Student: The target is acyl-coenzyme A thioesterase 13 from Aculeata: MCKTKFIRSFLDNILKKTNFAQCLQKLQIVSAGNGNCKAELVVSEEHLNIYGLLHGGFTSTLVDAVSTYALLTHEKNNEHKPGVSLNLNITFMKPALSGELITINARTIRVGRTEAFISIDITKNEGKDIIVNGSHIKFIGK

The starting antibody Fv, numbered sequentially along each chain, is: VH: QVQLVQSGAEVKKPGSSVKVSCKASGGDFSSSYIHWVRQAPGQGLEWIGRILPRSGLANYNQKFKGRATITADKSTSTAYMELSSLRSEDTAVYYCAREGIRKADLLDYWGQGTLVTVSS VL: QIQLTQSPSSLSASVGDRVTITCSASSSVSNIYWYQQKPGKAPKAWIYYTSKLESGVPSRFSGSGSGTDYTLTISSLQPEDFATYYCQQYYNNLFTFGGGTKVEIK

Backbone model:
Amino acid sequence: MCKTKFIRSFLDNILKKTNFAQCLQKLQIVSAGNGNCKAELVVSEEHLNIYGLLHGGFTSTLVDAVSTYALLTHEKNNEHKPGVSLNLNITFMKPALSGELITINARTIRVGRTEAFISIDITKNEGKDIIVNGSHIKFIGK
Amino acid sequence: QVQLVQSGAEVKKPGSSVKVSCKASGGDFSSSYIHWVRQAPGQGLEWIGRILPRSGLANYNQKFKGRATITADKSTSTAYMELSSLRSEDTAVYYCAREGIRKADLLDYWGQGTLVTVSS
Amino acid sequence: QIQLTQSPSSLSASVGDRVTITCSASSSVSNIYWYQQKPGKAPKAWIYYTSKLESGVPSRFSGSGSGTDYTLTISSLQPEDFATYYCQQYYNNLFTFGGGTKVEIK
Repeated sequence: MCKTKFIRSFLDNILKKTNFAQCLQKLQIVSAGNGNCKAELVVSEEHLNIYGLLHGGFTSTLVDAVSTYALLTHEKNNEHKPGVSLNLNITFMKPALSGELITINARTIRVGRTEAFISIDITKNEGKDIIVNGSHIKFIGK
Repeated sequence: QVQLVQSGAEVKKPGSSVKVSCKASGGDFSSSYIHWVRQAPGQGLEWIGRILPRSGLANYNQKFKGRATITADKSTSTAYMELSSLRSEDTAVYYCAREGIRKADLLDYWGQGTLVTVSS
Repeated sequence: QIQLTQSPSSLSASVGDRVTITCSASSSVSNIYWYQQKPGKAPKAWIYYTSKLESGVPSRFSGSGSGTDYTLTISSLQPEDFATYYCQQYYNNLFTFGGGTKVEIK
């Protein structure tokens, strides 16, 4: 089931409410639903580290955010819980420069009773170059 | 194709306010920044600020903070810039310009400009 | 805040000349953007990401540079290149422009 409009509204709302999330202002939600989320971003000067490369901390924020959006759309996440992070594992494989289009793909692997498992990759060059592979384990229990 | 059409020229007295409109067509208004840039006669370009219509968040050049207000109306695809407490040195052509989502930090489409004349 | 200083402020050259315009930043930037403006008209995006030409920009134009020093070069000046050229950068939520370089044909 398509949840793209729901996730776009969710992102717009958090951009208004928190200062930290403002770094995601240029993030575009391409599609979302069925435990998946695809987003895009053209790397800006504001996203760079001191070497002029896509900042690892910002990349980690993208992984955290988009994986959460994927989880919000999963049918077994009945209460639409964003969860809290238990583990965020990120492998940085290639750099990205200002002006490059990056694509963030998150897929919810499993929704258990208390934990959810999400797989994420970030790519450039229409998927040909993997920038990041990641996994995110989130607590959703009570 | 993106087009930005601005409101017409204005003549204002010192101490008053002006509000310039910028109607966008084509492209994705909600997700594109709209910038405001002015140019005094015979002078260079001066950035005033920008707004992201999807969030309503605006950023300003510190020089104009407190006098400039930038807003956007997604339902009409129109951005506005209001400048208060006008002085003669605010006489300029005021441009709106778009920063699209595919070329970061570039003002790729510009409106035709709005002349604001402040005279006593 | 990063200041951009363009040199020269104006120049006159003959058709066919090689023209170089410089843009110096007060501290390091990742990219410089260039705009062409003709009298009475709005600026046009010309060069982005330091060296990439916008659609419709003739191949005689080029951009280069890194760190604090950037250039726009016209390899063989044409009459239609008469204009003012502005550089621009973005850093820390602030867009700034250079003072412009007016190119006149002798």

Tutor: Every structure and binding outcome here is predicted by computer, not measured.

Student: Light Asn31 hydrogen-bonds to target Ser98, while light Tyr90 lies against target Glu46 and hydrogen-bonds to it. Is predicted binding preserved, improved, or reduced following light p.Asn31Val + light p.Tyr90Gln?

Tutor: Preserved, so the starting design remains the incumbent. Light Gln90 keeps the bond to target Glu46, while light Val31 only grazes target Glu45 and Ser98. Neither the ring nor the asparagine's bond seems essential.

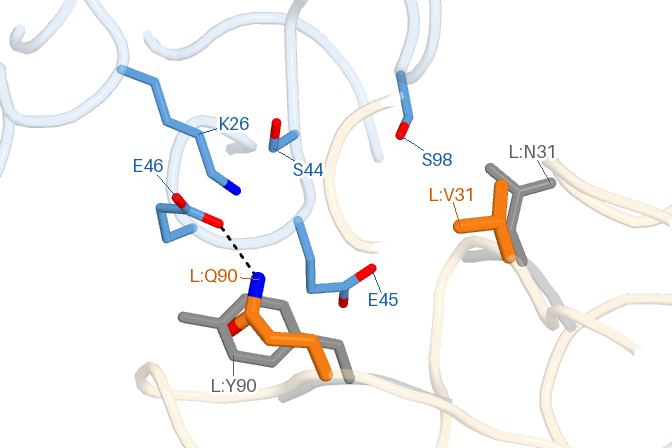
Light p.Asn31Val + light p.Tyr90Gln, with old side chains gray, new ones orange, and target residues including Glu45, Glu46 and Ser98 blue. Here and below, any dashes link polar atoms that lie close in one sampled model; some don't hold up in repeat predictions, and the text doesn't count them.

Student: Heavy Ser55 rests on target Leu15. Predict which way affinity shifts with heavy p.Ser55Glu + light p.Asn31His.

Tutor: Downward; it likely drops sharply. No reliable pose emerges, so contacts cannot explain why.

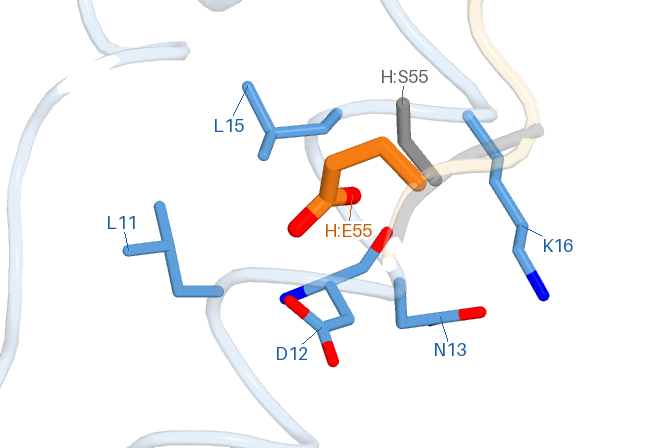
Heavy p.Ser55Glu laid onto the incumbent's pose, near target Asp12, Leu15 and Lys16.

Student: Heavy Ala104 nestles against target Val42 and Ser44. Would heavy p.Ser55Glu + heavy p.Ala104His help or hurt the modelled interaction?

Tutor: Hurt, badly, leaving the pose uncertain. Glutamate might be repelled by target Asp12, or histidine might crowd alanine's niche.

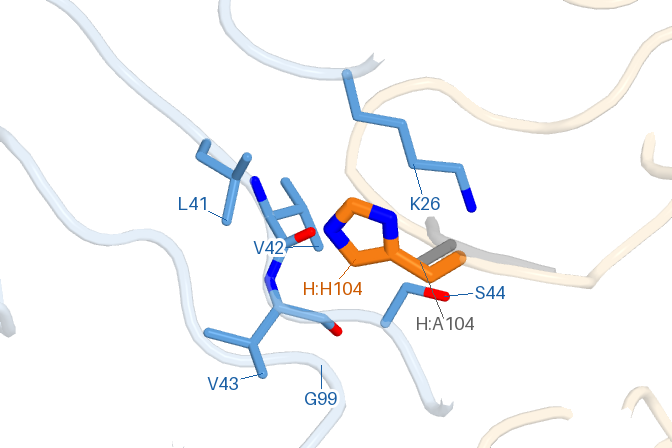
Heavy p.Ala104His laid onto the incumbent's pose, near target Val42 and Ser44.

Student: Light Ser30 hydrogen-bonds to target Glu45. Is complex formation favoured or disfavoured by heavy p.Ala104Gln + light p.Ser30Tyr?

Tutor: Strongly disfavoured in the prediction, with no dependable placement. Both substitutions enlarge small contact residues, so either could cause crowding.

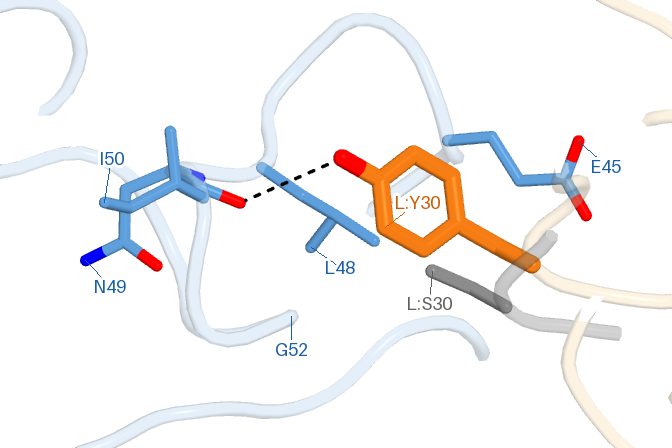
Light p.Ser30Tyr with target Glu45, Leu48 and Ile50.

Student: Heavy Ile101 touches target Gln28, and light Tyr49 covers target Gly99. Judge heavy p.Ile101Val + light p.Tyr49Arg: does expected binding drop?

Tutor: Yes, it drops. The geometry is unclear, though shortening the isoleucine or removing a flat ring from glycine could cost packing.

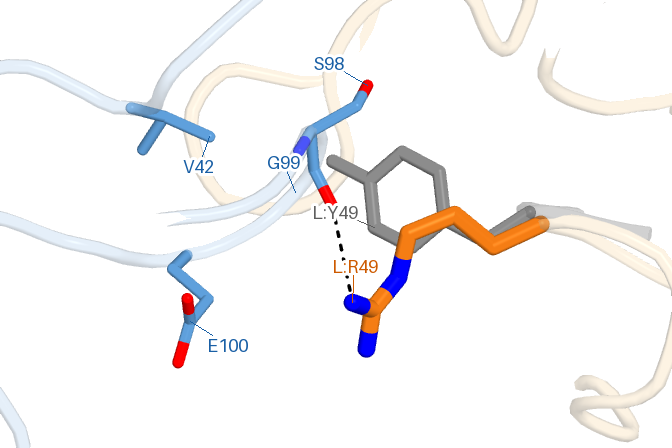
Light p.Tyr49Arg with target Ser98, Gly99 and Glu100.

Student: Heavy p.Ile101His + light p.Tyr90Gly replaces partners of target Gln28 and Glu46. Is that a predicted gain or loss for binding?

Tutor: Seemingly a large loss, without a trustworthy pose. Histidine may fit poorly, or glycine may leave a gap and loosen CDR-L3.

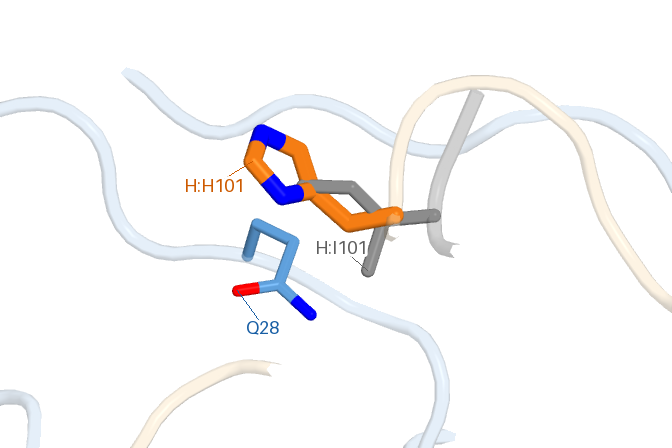
Heavy p.Ile101His with target Gln28.

Student: Heavy Arg54 salt-bridges target Asp12 and hydrogen-bonds to the target backbone at Gln25 and Leu27. Is computed binding preserved, improved, or reduced following heavy p.Arg54Gln + heavy p.Ala104His?

Tutor: Greatly reduced, and the antibody cannot be placed confidently. Glutamine cannot form that salt bridge, but the histidine also appears in an earlier loss, so either may be responsible.

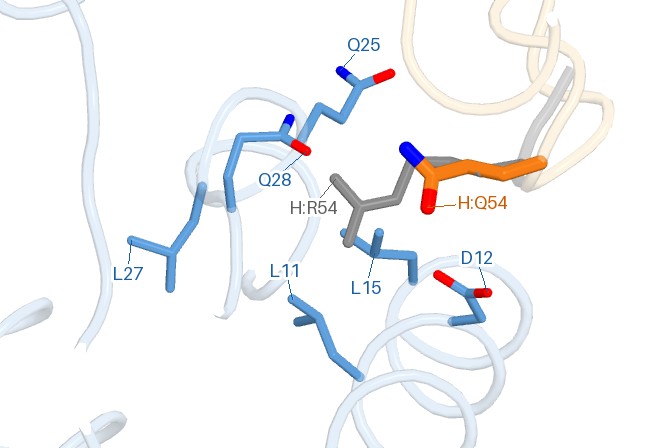
Heavy p.Arg54Gln laid onto the incumbent's pose, near target Asp12, Gln25 and Leu27.

Student: Heavy Tyr33 hydrogen-bonds to target Gln25 and leans on target Lys26; heavy Leu52 also touches that glutamine. Predict how heavy p.Tyr33Phe + heavy p.Leu52Gly shifts affinity.

Tutor: Upward; affinity likely rises, and this mutant becomes the incumbent. Heavy Phe33 packs against target Gln25 and Lys26, suggesting the ring suffices without its hydroxyl. Heavy Gly52 makes no lasting contact. Heavy Arg50 gains a salt bridge to target Glu46, while heavy Ser31 loses its bond to target Gln28. Neither substitution can be credited alone.

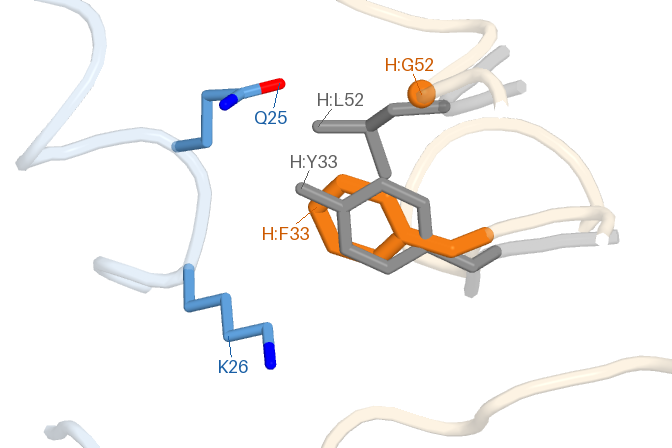
Heavy p.Tyr33Phe + heavy p.Leu52Gly with target Gln25 and Lys26.

Student: Heavy Arg54 and Arg102 pair with target Asp12 and Glu40, respectively. Would heavy p.Arg54Leu + heavy p.Arg102Lys help or hurt?

Tutor: Hurt, by prediction. Heavy Leu54 still touches target Asp12 but lacks charge, and heavy Lys102 merely brushes target Val42. The lost salt bridges are the likely cost.

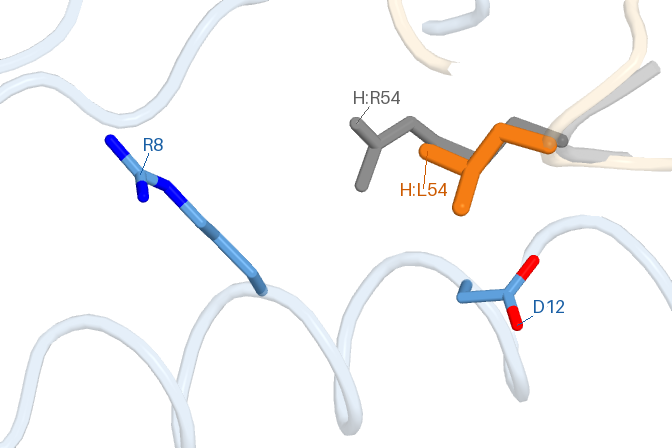
Heavy p.Arg54Leu with target Arg8 and Asp12.

Student: Heavy p.Arg54His + heavy p.Ile101Val alters the residues against target Asp12 and Gln28. Is modelled complex formation favoured or disfavoured?

Tutor: Disfavoured. Heavy His54 hydrogen-bonds to target Asp12, which heavy Lys74 now salt-bridges, but heavy Val101 leaves target Gln28 and heavy Arg50 loses its bridge. The new contacts apparently fail to compensate.

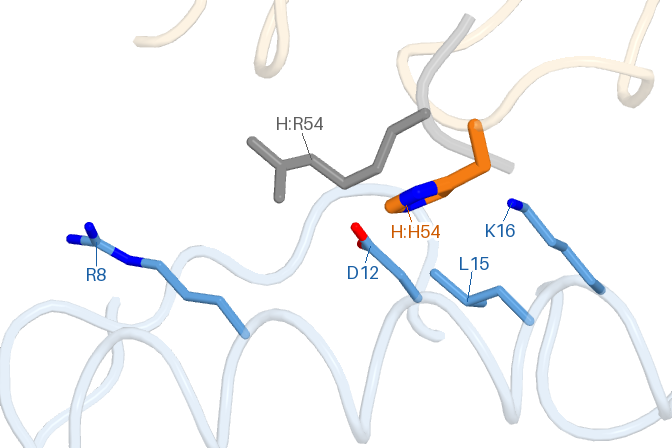
Heavy p.Arg54His with target Asp12 and Leu15.

Student: Heavy Leu57 sits against target Gln22, and heavy Ala104 against target Ser44. Judge heavy p.Leu57Ala + heavy p.Ala104Thr: does predicted binding drop?

Tutor: No, it holds steady, and the incumbent stays. Heavy Ala57 scarcely reaches target Gln22, while heavy Thr104 hydrogen-bonds to target Lys26 and fits against target Val42 and Ser44. Loss and gain may cancel.

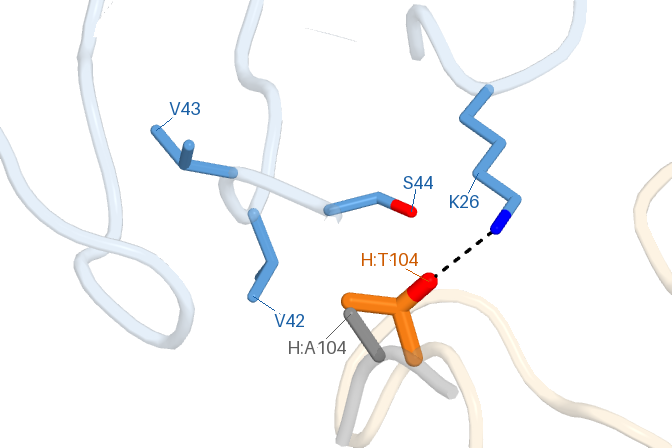
Heavy p.Ala104Thr with target Lys26, Val42 and Ser44.

Student: Heavy Ser55 touches target Leu15, and light Tyr90 now spans target Glu45 and Glu46. Is heavy p.Ser55Arg + light p.Tyr90Asn an expected gain or loss for binding?

Tutor: Seemingly a loss. Heavy Arg55 lies along target Leu15 and Lys16 and bonds to the backbone of target Thr18, but light Asn90 hardly meets the target. That retreat may outweigh the added contacts.

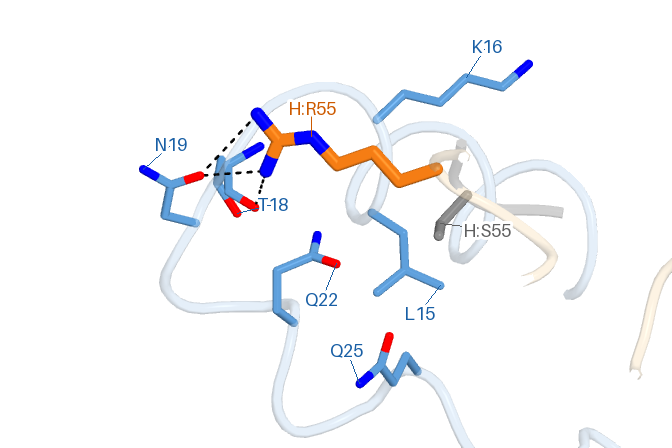
Heavy p.Ser55Arg with target Leu15, Lys16 and Thr18.

Student: Heavy p.Arg54Tyr + light p.Asn31Ala changes the partners of target Asp12 and Ser98. Is modelled binding preserved, improved, or reduced?

Tutor: Severely reduced, with no convincing pose. Every replacement of heavy Arg54 accompanies a loss, suggesting its charge matters, although none is tested alone.

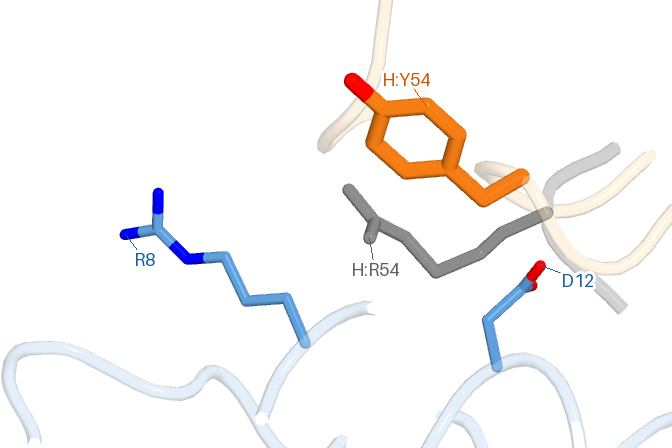
Heavy p.Arg54Tyr with target Arg8 and Asp12.

Student: Heavy Gly52 has no stable contact, and heavy Leu57 touches target Gln22. Predict the direction of affinity with heavy p.Gly52Leu + heavy p.Leu57Arg.

Tutor: Upward; it likely rises, giving a new incumbent. Restored heavy Leu52 meets target Gln25 again. Heavy Arg57 still touches target Gln22 and hydrogen-bonds to target Asn19 and the target backbone at Leu15 and Lys16. Its long, positive side chain plausibly suits the carbonyls near that helix's end.

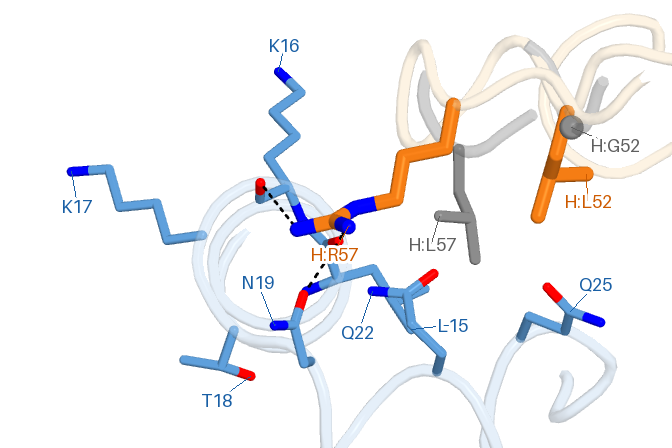
Heavy p.Gly52Leu + heavy p.Leu57Arg with target Leu15, Lys16, Asn19, Gln22 and Gln25.

Student: With that arginine at the helix and heavy Ile101 on target Gln28, would heavy p.Arg57Asn + heavy p.Ile101Leu help or hurt the computed interaction?

Tutor: Hurt. Heavy Asn57 bonds to target Gln22 and the backbone of target Leu15 but misses target Lys16 and Asn19. Heavy Leu101 only skims target Gln28 and Val42. Shorter reach and altered branching may both contribute.

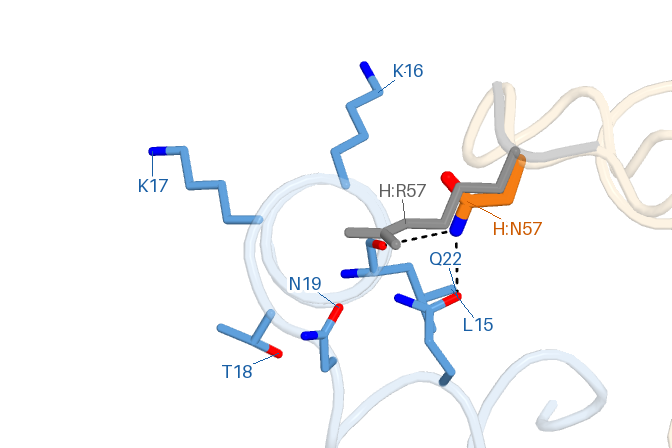
Heavy p.Arg57Asn with target Leu15, Lys16, Asn19 and Gln22.

Student: Heavy Leu52 rests on target Gln25, and light Tyr91 on target Glu45. Is predicted complex formation favoured or disfavoured by heavy p.Leu52Phe + light p.Tyr91Val?

Tutor: Strongly disfavoured. Light Val91 keeps its contact, but heavy Phe52 makes only glancing ones, and heavy Arg54 loses its bond to the backbone of target Gln25. The bulky ring may disturb CDR-H2.

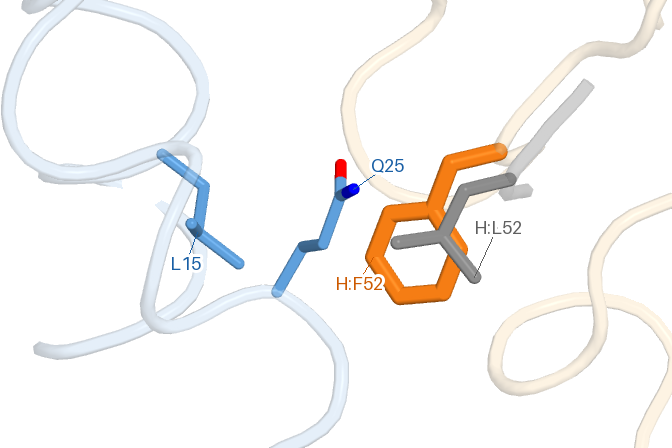
Heavy p.Leu52Phe with target Leu15 and Gln25.

Student: Light Ile32 has no consistent target contact; light Tyr90 touches target Glu45 and bonds to target Glu46. Judge light p.Ile32Met + light p.Tyr90Val: does expected binding drop?

Tutor: No, it climbs, making this mutant the incumbent. Light Met32 stays uninvolved in steady contact, light Val90 packs against target Glu45, and the backbone of light Asn92 gains a bond to that glutamate. CDR-L3 may settle better. Yet heavy Arg102 loses its salt bridge, so the contacts explain the gain only partly.

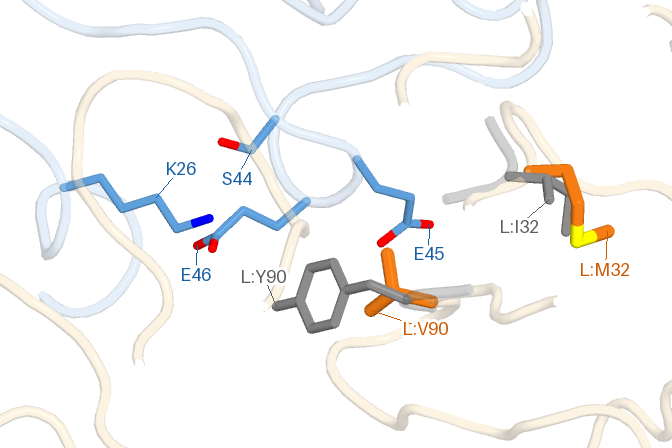
Light p.Ile32Met + light p.Tyr90Val with target Ser44, Glu45 and Glu46.

Student: Which design is best overall?

Tutor: The one carrying heavy p.Tyr33Phe + heavy p.Leu57Arg + light p.Ile32Met + light p.Tyr90Val. It has a confidently modelled interface and is predicted to bind far better than the start: VH: QVQLVQSGAEVKKPGSSVKVSCKASGGDFSSSFIHWVRQAPGQGLEWIGRILPRSGRANYNQKFKGRATITADKSTSTAYMELSSLRSEDTAVYYCAREGIRKADLLDYWGQGTLVTVSS VL: QIQLTQSPSSLSASVGDRVTITCSASSSVSNMYWYQQKPGKAPKAWIYYTSKLESGVPSRFSGSGSGTDYTLTISSLQPEDFATYYCQQVYNNLFTFGGGTKVEIK

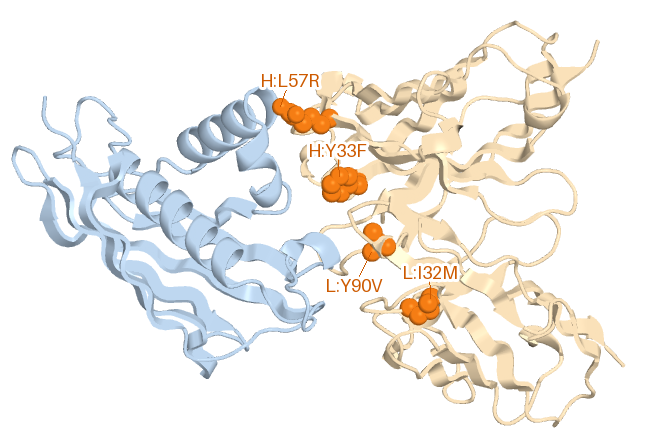
The whole final complex, target pale blue and binder pale orange, with side chains differing from the start as orange spheres.

Student: What does this target want from a binder?

Tutor: The predictions favour arginine at heavy 54, facing target Asp12, and at heavy 57, reaching the helix backbone. Target Lys26 takes acidic partners, heavy Glu99 and Asp105, though no mutant tests them. Nonpolar side chains supply packing: heavy Phe33 and Leu52 on target Gln25, heavy Ile101 on target Gln28, and light Val90, introduced alongside light Met32, on target Glu45.

They also favour keeping heavy Ser55 and a small residue, alanine or threonine, at heavy 104. They discourage enlarging those sites further, putting phenylalanine at heavy 52, or replacing heavy Arg54 or Ile101. Because the substitutions come in pairs, each preference remains an inference.